The surface this binder covers is a patch of strands and neighboring loops on a MoaD/ThiS family protein from Nesterenkonia. It mixes aliphatic and aromatic side chains with charged ones, and the binder, a 76-residue miniprotein, lays its first and third helices against it. All structures and binding effects described here come from computation, and none has been measured in a laboratory.

Target sequence: MGEVTVRLYAAAAEAAGTHQLGLQLPHDPAPLQQLITQLQKTVPAASDSATSSSTAASGTSPSLQRVCDQSSFLINGTRAAVDTGQVRAGDVVDVLPPFAGG

Starting binder sequence: DPNEPGFRVEPLGPKRLRLTLKKNASRDEILVGIVRIARFVEKNPWSLKEVRRLFRKHGMPESIFRMVASGLPPDQ

Predicted structure:
């Protein structure tokens, strides 16, 4: 019962290699920042590429960490701040990167 | 309400939708709108094409539709 569903949009989905995943909470509730950190540790595909020497030799997609740093987060359809947000078991968090160069 | 959607869809009948737009929607209201439409389409997969049509009809930027579509399962 201690699971949060994370939905990933656009560049976040590309960086993570999935559009959705479940994360088990160590605490209920937990800080949103902690969930974001856990997300980055759980999805290694793009992060592994970002740490290899091949990343320096060729262009690659941004890491999930970098995408998350620029992304907006919604908890259950409500805009949430990373610094103050709280998540609970059963919550759905949406990760939306910026769209349209502003 | 800072979490009011900037745009939303509602059913008008079998496989028919209405798109409602808020004038001068804020960035946050646009983000809420994207998430809510993505949720609707996830539960009503037939609606993806109709949402695209309505976005085009109302002159919505293609980037917003792509954001909605990107939040859906890969079998879309």
């Amino acid at each position: 019962m201690g699971e949060v569903t994370v939905r990933l949009y656009a560049a976040a989905a590309e960086a993570a290699g999935t559009h959705q995943l479940g994360l088990q909470l160590p605490h209920d509730p937990a800080p949103l920042q902690q969930l974001i950190t856990q997300l980055q540790k759980t999805v290694p595909a793009a992060s592994d590429s970002a740490t290899s020497s091949s990343t320096a030799a060729s262009g690659t997609s941004p890491s999930l960490q970098r995408v998350c740093d620029q992304s907006s987060f919604l908890i259950n359809g409500t805009r949430a701040a990373v610094d103050t947000g709280q998540v609970r078991a059963g919550d759905v968090v949406d990760v939306l990167p910026p769209f349209a160069g502003g | 309400d800072p979490n009011e959607p900037g745009f939303r869809v509602e059913p008008l009948g079998p496989k028919r939708l209405r798109l409602t737009l808020k004038k001068n929607a804020s960035r946050d209201e646009i983000l809420v709108g994207i998430v809510r439409i993505a949720r609707f389409v996830e539960k009503n997969p037939w609606s993806l094409k109709e949402v695209r049509r309505l976005f085009r009809k109302h002159g919505m930027p293609e980037s917003i539709f792509r954001m909605v579509a990107s939040g859906l399962p890969p079998d879309q």

In the starting model, binder residues Ile30, Leu31, Val32, Ile34, Val35 and Ala38 of helix 1 lie across a hydrophobic stretch formed by the target's Tyr9, Leu74, Leu96 and Phe99. The same helix makes salt bridges from Asp28, Arg39 and Glu42 to the target's Arg79, Asp94 and Arg7, respectively. From helix 3, Met67 and Ser70 rest against target Tyr9 and Ala10. Each candidate carries one mutation in the binder and is compared with the baseline, the best design up to that point.

Problem: What happens when the binder's helix 1 takes the mutation Ile30Leu?

Solution: The change is predicted to be tolerated. Ile30 packs against the target's Phe99, whereas leucine, the same size but branched farther from the backbone, only grazes the ring. A snug fit here seems to matter little, and the baseline stays.

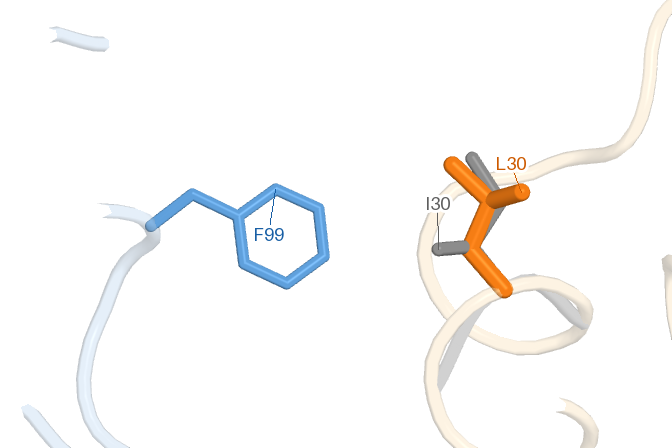
Ile30Leu beside target Phe99, with the old side chain in gray, the new one in orange and target residues in blue. In every panel, a dashed line is a polar contact in that particular model; some don't hold up in repeat predictions, and the text doesn't count them.

Problem: How does Leu72Asn, in the binder loop after helix 3, affect the design?

Solution: The predicted effect is neutral. Leu72 only brushes the target's His19, and the polar asparagine finds no lasting partner. Elsewhere, binder Leu31 reaches target Ser72 and binder Ser63 hydrogen-bonds to the backbone of target Ala100, but these additions bring no clear gain, so leucine stays.

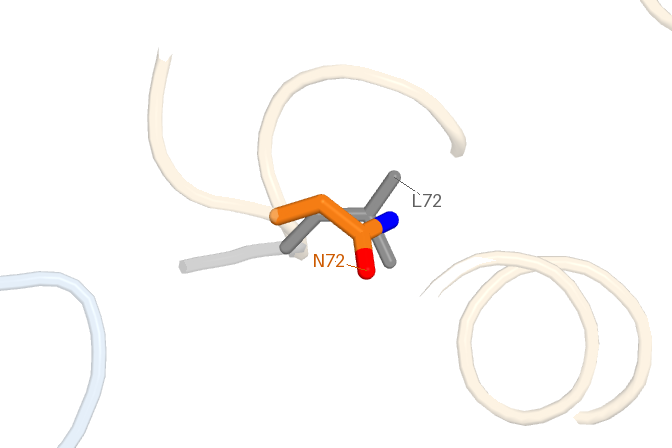
A close-up of Leu72Asn, with no target residue near enough to draw.

Problem: Gly71Ala adds a methyl group to helix 3. What follows?

Solution: Alanine is predicted to be tolerated. Glycine makes only glancing contact with the target's Leu8 and Tyr9, while the methyl group settles against Tyr9. Meanwhile binder Arg39 loses its hold on target Val92 and Asp94. There is evidently room for a side chain, but this one does not displace the baseline.

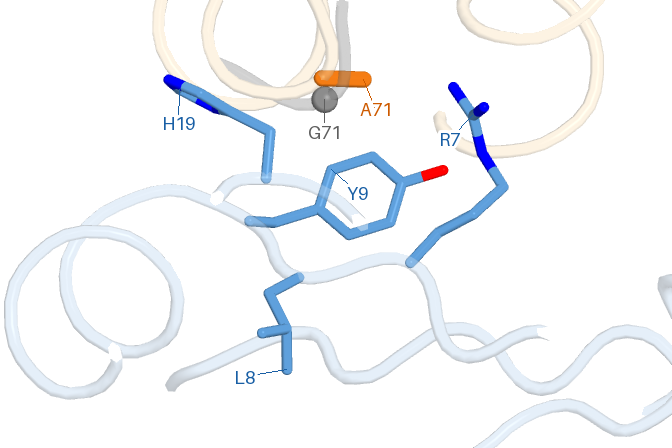
Gly71Ala with target Arg7, Leu8, Tyr9 and His19.

Problem: What does a charge reversal in helix 1, Glu42Arg, do?

Solution: Its predicted effect is neutral. The salt bridge from Glu42 to the target's Arg7 gives way to two arginines packed together, like charge beside like, and binder Arg39 again parts from target Val92 and Asp94. Arginines can stack, which may soften the repulsion, or the original bridge may simply contribute little. Glutamate is kept.

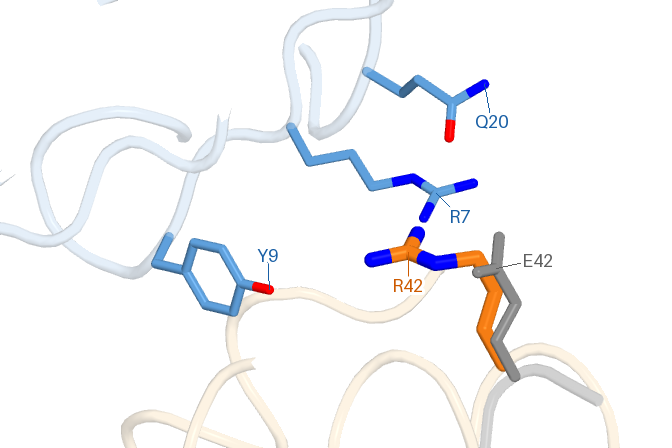
Glu42Arg with target Arg7, Tyr9 and Gln20.

Problem: How does the binder fare with an aromatic ring in its loop, through Leu72Tyr?

Solution: This candidate is predicted to be tolerated. Tyrosine gives up leucine's faint touch on target His19 and makes no stable contact of its own. Binder Leu31 picks up target Ser72, while Arg39 slips from target Val92 and Met67 from target Ala10. With asparagine and tyrosine faring alike, the position looks peripheral, and the baseline stands.

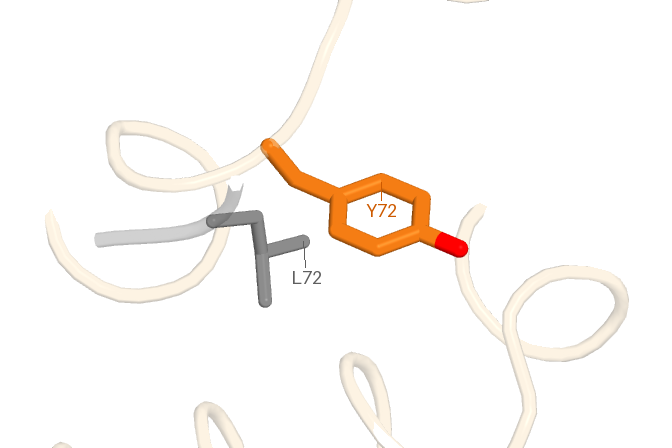
A close-up of Leu72Tyr, where no target residue lies within drawing range.

Problem: Glu42Gln keeps the shape of a helix 1 side chain and removes its charge. What is the result?

Solution: The predicted effect is neither positive nor negative. A hydrogen bond from the amide replaces the salt bridge to target Arg7, and binder Leu31 gains contact with target Ser72. As with the reversal, negative charge appears optional here. The baseline is unchanged.

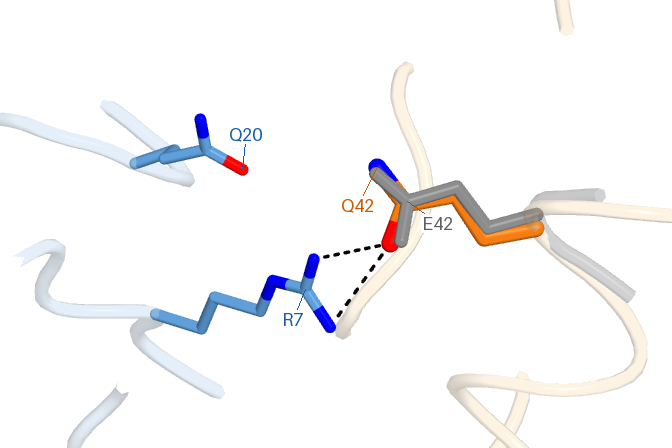
Glu42Gln with target Arg7 and Gln20.

Problem: What comes of enlarging a helix 1 side chain by one carbon, with Val35Ile?

Solution: Isoleucine is predicted to be tolerated. It preserves valine's packing against the target's Leu74, Asp94 and Leu96 and extends to Tyr9 and Gly77, although binder Arg39 leaves target Val92. The site accepts a slightly larger hydrophobic group, but wider contact does not amount to a better design, and valine remains.

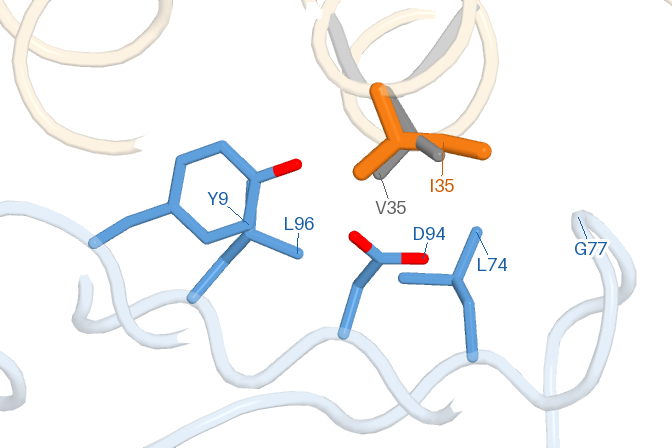
Val35Ile among target Tyr9, Leu74, Gly77, Asp94 and Leu96.

Problem: What if helix 1 receives a small polar side chain, through Ile30Asn?

Solution: The predicted effect is neutral. Isoleucine's packing on target Phe99 disappears, asparagine forms nothing lasting in its place, and binder Met67 loses target Ala10. Together with the leucine result, this suggests that position 30 sits at the dispensable edge of the hydrophobic contact. The baseline keeps isoleucine.

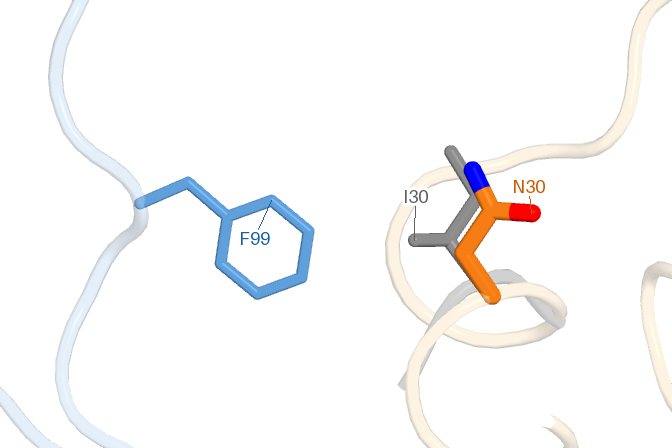
Ile30Asn next to target Phe99.

Problem: How does the design respond to Glu42Phe in helix 1?

Solution: Phenylalanine is predicted to be tolerated. The ring packs against target Arg7 in place of the salt bridge, a pairing that aromatic rings and arginine often adopt. Binder Asn3 and Asp28 lose their packing on target Thr78 and Arg79, respectively. Acidic, basic, amide and aromatic side chains all perform similarly, so this position seems undemanding, and Glu42 stays.

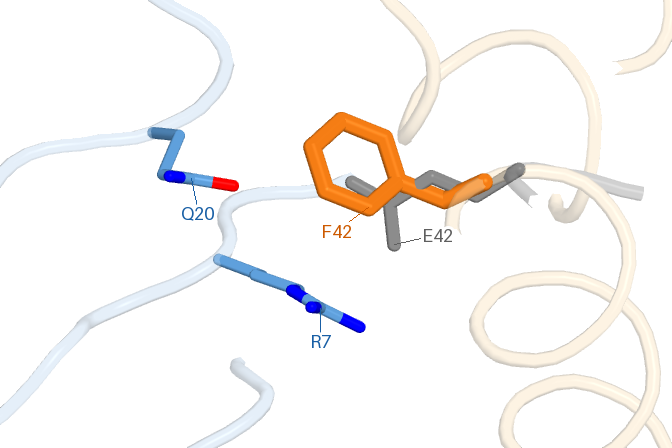
Glu42Phe with target Arg7 and Gln20.

Problem: Val35Arg puts a long, charged side chain into helix 1. What does that do?

Solution: The mutation is predicted to be severely damaging. Valine nestles against the target's Leu74, Asp94 and Leu96, but with arginine the binder cannot be placed reliably, so there are no new contacts to read. Since isoleucine fits, the likely trouble is much greater length and a charge forced between leucines, even with an aspartate nearby. The candidate is dropped.

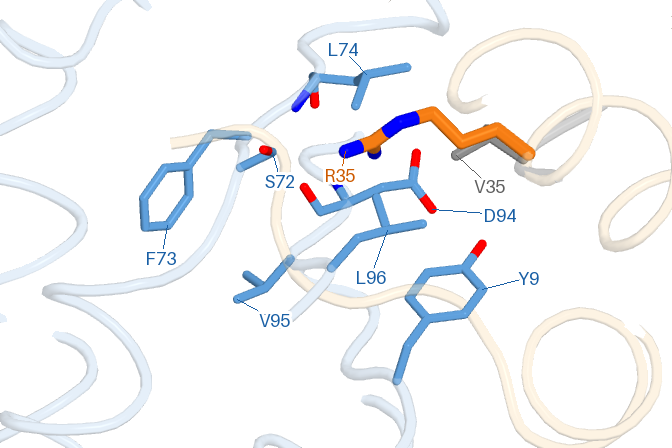
Val35Arg laid onto the baseline's pose, with target Tyr9, Ser72, Phe73, Leu74, Asp94, Val95 and Leu96.

Problem: What is the consequence of Arg27Asn, toward the start of helix 1?

Solution: The predicted effect is neutral. Neither the arginine nor the shorter, uncharged asparagine holds a persistent contact with the target in these models. Exchanging one polar side chain for another apparently leaves the interface undisturbed, and the baseline carries on.

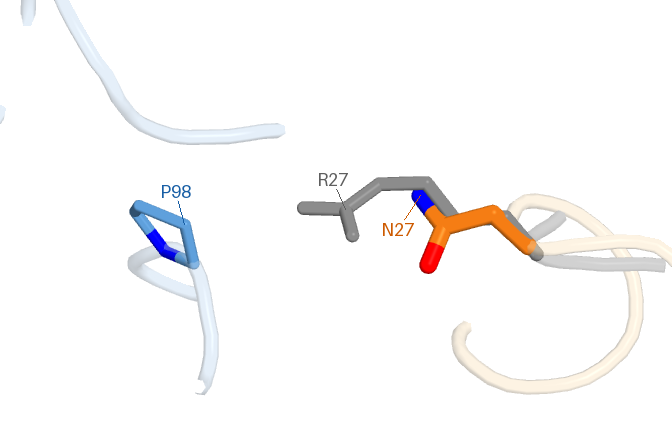
Arg27Asn near target Pro98.

Problem: What does the bulkier side chain of Leu31Tyr do in helix 1?

Solution: It is predicted to be tolerated. Tyrosine retains leucine's packing on the target's Leu96 and Phe99, adds Ser72, and hydrogen-bonds to the backbone of Pro97. Binder Arg39, however, loses target Val92 and Asp94. A ring can apparently do leucine's hydrophobic job, but there is no net gain, and Leu31 is retained.

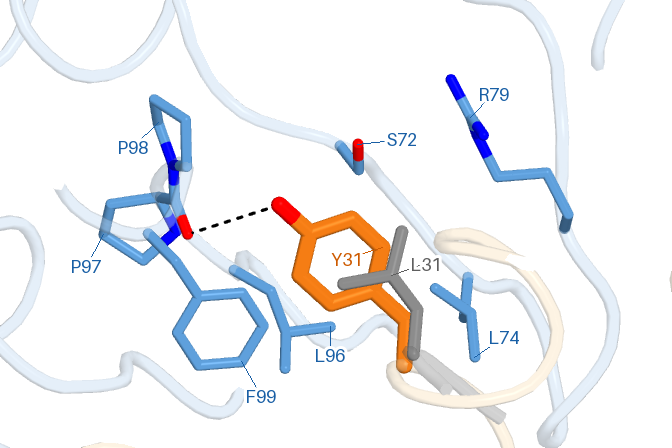
Leu31Tyr with target Ser72, Leu74, Arg79, Leu96, Pro97, Pro98 and Phe99.

Problem: Arg39Met replaces a charged helix 1 side chain with a flexible nonpolar one. How does it fare?

Solution: The predicted effect is neutral. Arg39 packs against target Val92 and pairs with Asp94, but also sits near the positive Arg7. Methionine merely skims Arg7 and Gly77, and binder Asn3 loses target Thr78. Removing an attraction and a repulsion together may roughly cancel out. The baseline keeps its arginine.

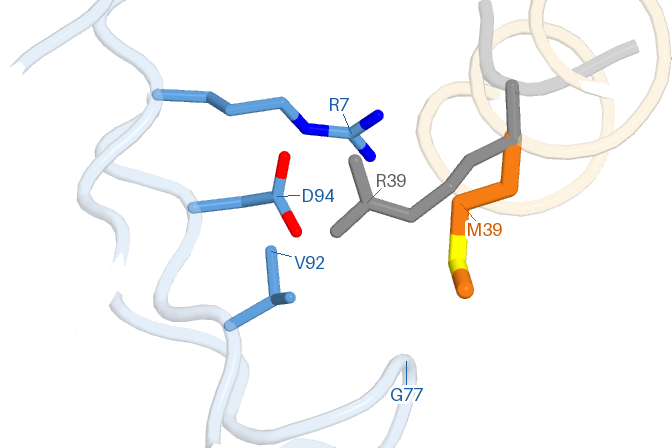
Arg39Met with target Arg7, Gly77, Val92 and Asp94.

Problem: What happens with Ile34Arg, also in helix 1?

Solution: The predicted effect is strongly negative. Ile34 lies against the target's Leu96 and Phe99, and the arginine candidate yields no trustworthy binding arrangement. Those nonpolar neighbors offer nothing to compensate a charge taken out of water, which plausibly explains the loss, though extra bulk may also contribute. Isoleucine stays.

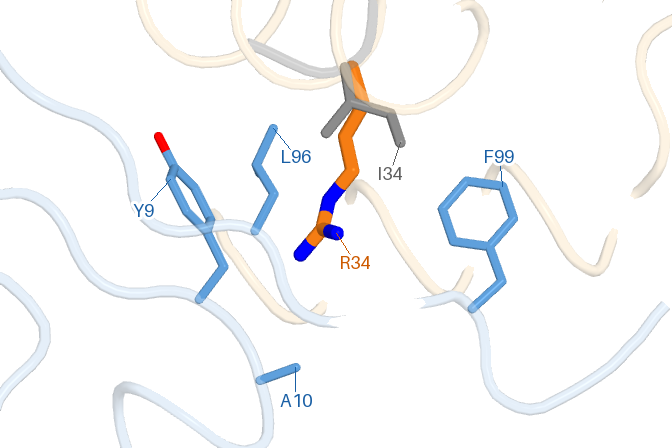
Ile34Arg with target Tyr9, Ala10, Leu96 and Phe99.

Problem: How does Leu48Arg, in helix 2, change the design?

Solution: It is predicted to be advantageous. Neither leucine nor arginine makes steady contact with the target, yet the interface shifts. Binder Glu42 gains a hydrogen bond to target His19, and binder Arg66 a salt bridge to target Glu14. Packing is lost between binder Asn3, Arg39 and Ser70 and target Thr78, Val92 and Ala10, respectively. The contacts do not reveal how position 48 brings this about, so the benefit is presumably indirect. This candidate becomes the baseline.

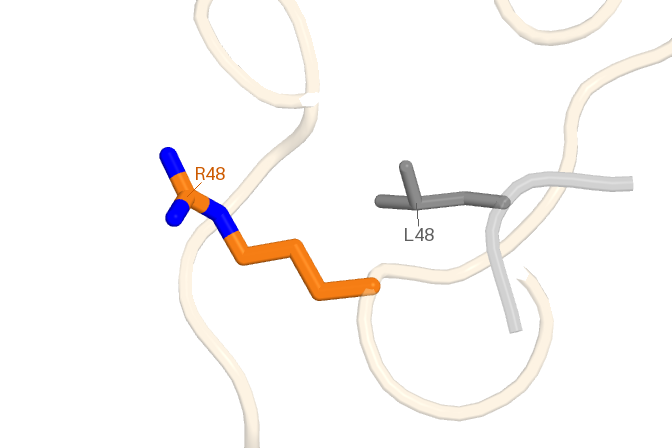
Leu48Arg with the old binder laid onto the new pose, and no target residue close enough to draw.

Problem: With Arg48 in place, what does Gly71Arg do in helix 3?

Solution: The predicted effect is positive. In this baseline, glycine scarcely reaches target His19. Arginine packs against the target's Arg7, Tyr9 and His19, and hydrogen-bonds to Gln20 and to the backbones of Leu8 and His19. Binder Ser70 trades target Tyr9 for Ala10, and the recently gained links from Glu42 to target His19 and from Arg66 to target Glu14 disappear.

Alanine, tried on the starting design, supplies neither this reach nor side-chain hydrogen bonds. Those features probably outweigh the like charge of target Arg7 nearby. The new baseline carries both Arg48 and Arg71.

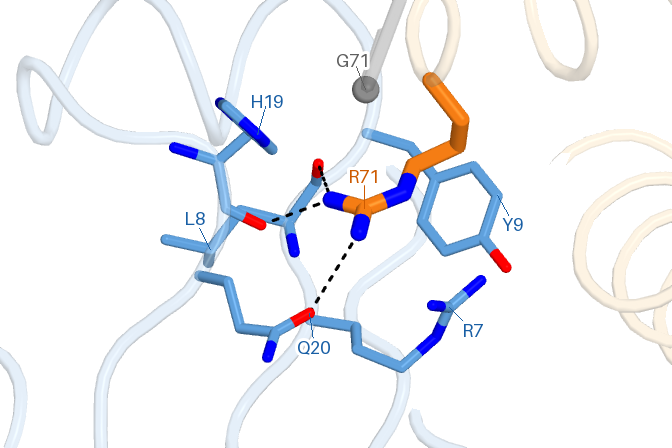
Gly71Arg with target Arg7, Leu8, Tyr9, His19 and Gln20.

Problem: What does Arg27Tyr, in helix 1, do to this baseline?

Solution: Tyrosine is predicted to be tolerated. Arg27 now hydrogen-bonds to target Ser72, and the mutation exchanges that bond for packing against target Phe99. As the asparagine result also suggests, little seems to depend on this side chain, and arginine is kept.

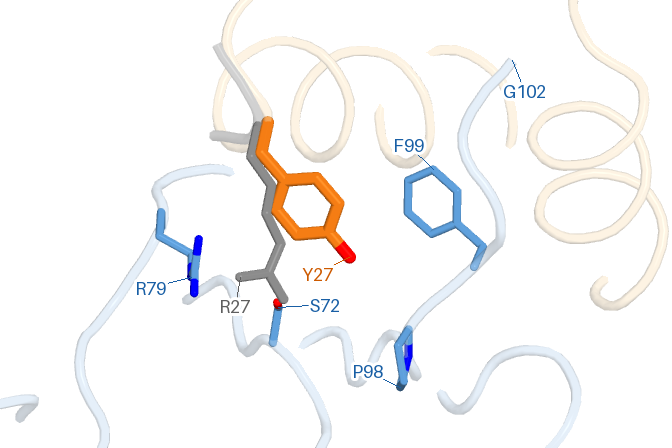
Arg27Tyr with target Ser72, Arg79, Pro98, Phe99 and Gly102.

The best design overall carries Leu48Arg and Gly71Arg. It is predicted to be far better than the starting binder, and its interface is modelled with confidence.

Final binder sequence: DPNEPGFRVEPLGPKRLRLTLKKNASRDEILVGIVRIARFVEKNPWSRKEVRRLFRKHGMPESIFRMVASRLPPDQ

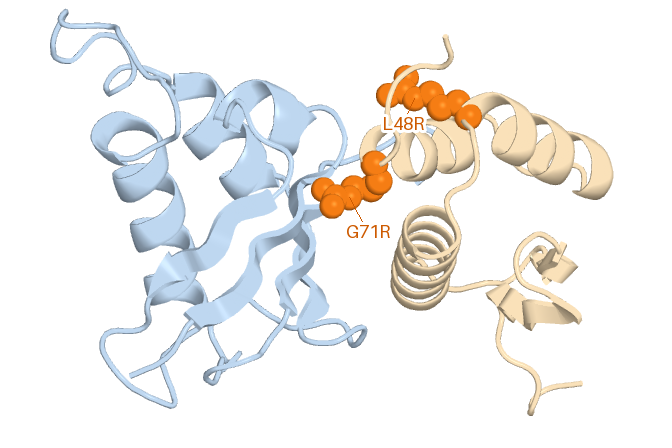
The whole final complex, with the target in pale blue, the binder in pale orange and the side chains that differ from the start as orange spheres.

What, then, does this target want from a binder? The predictions favor hydrophobic cover for its Tyr9, Leu74, Leu96 and Phe99. Binder positions 34 and 35 appear central, with isoleucine at 34 and valine or isoleucine at 35, while leucine or tyrosine serves at 31. Val32, Ala38 and Met67 complete this cover, Asp28 pairs with target Arg79, and Ser63 and Ser70 hydrogen-bond to the target backbone, though none of these is tested by mutation.

At binder position 71, the predictions favor arginine, whose long side chain can lie along target Tyr9 and His19 and donate hydrogen bonds to the backbone and Gln20. They also favor arginine at 48, for reasons the contacts leave open. Positions 27, 30, 39, 42 and 72 accept every substitution tried, so adding or preserving a contact there offers little expected benefit. The thing to avoid is a long, charged side chain such as arginine at 34 or 35, where the binder meets the target's hydrophobic center.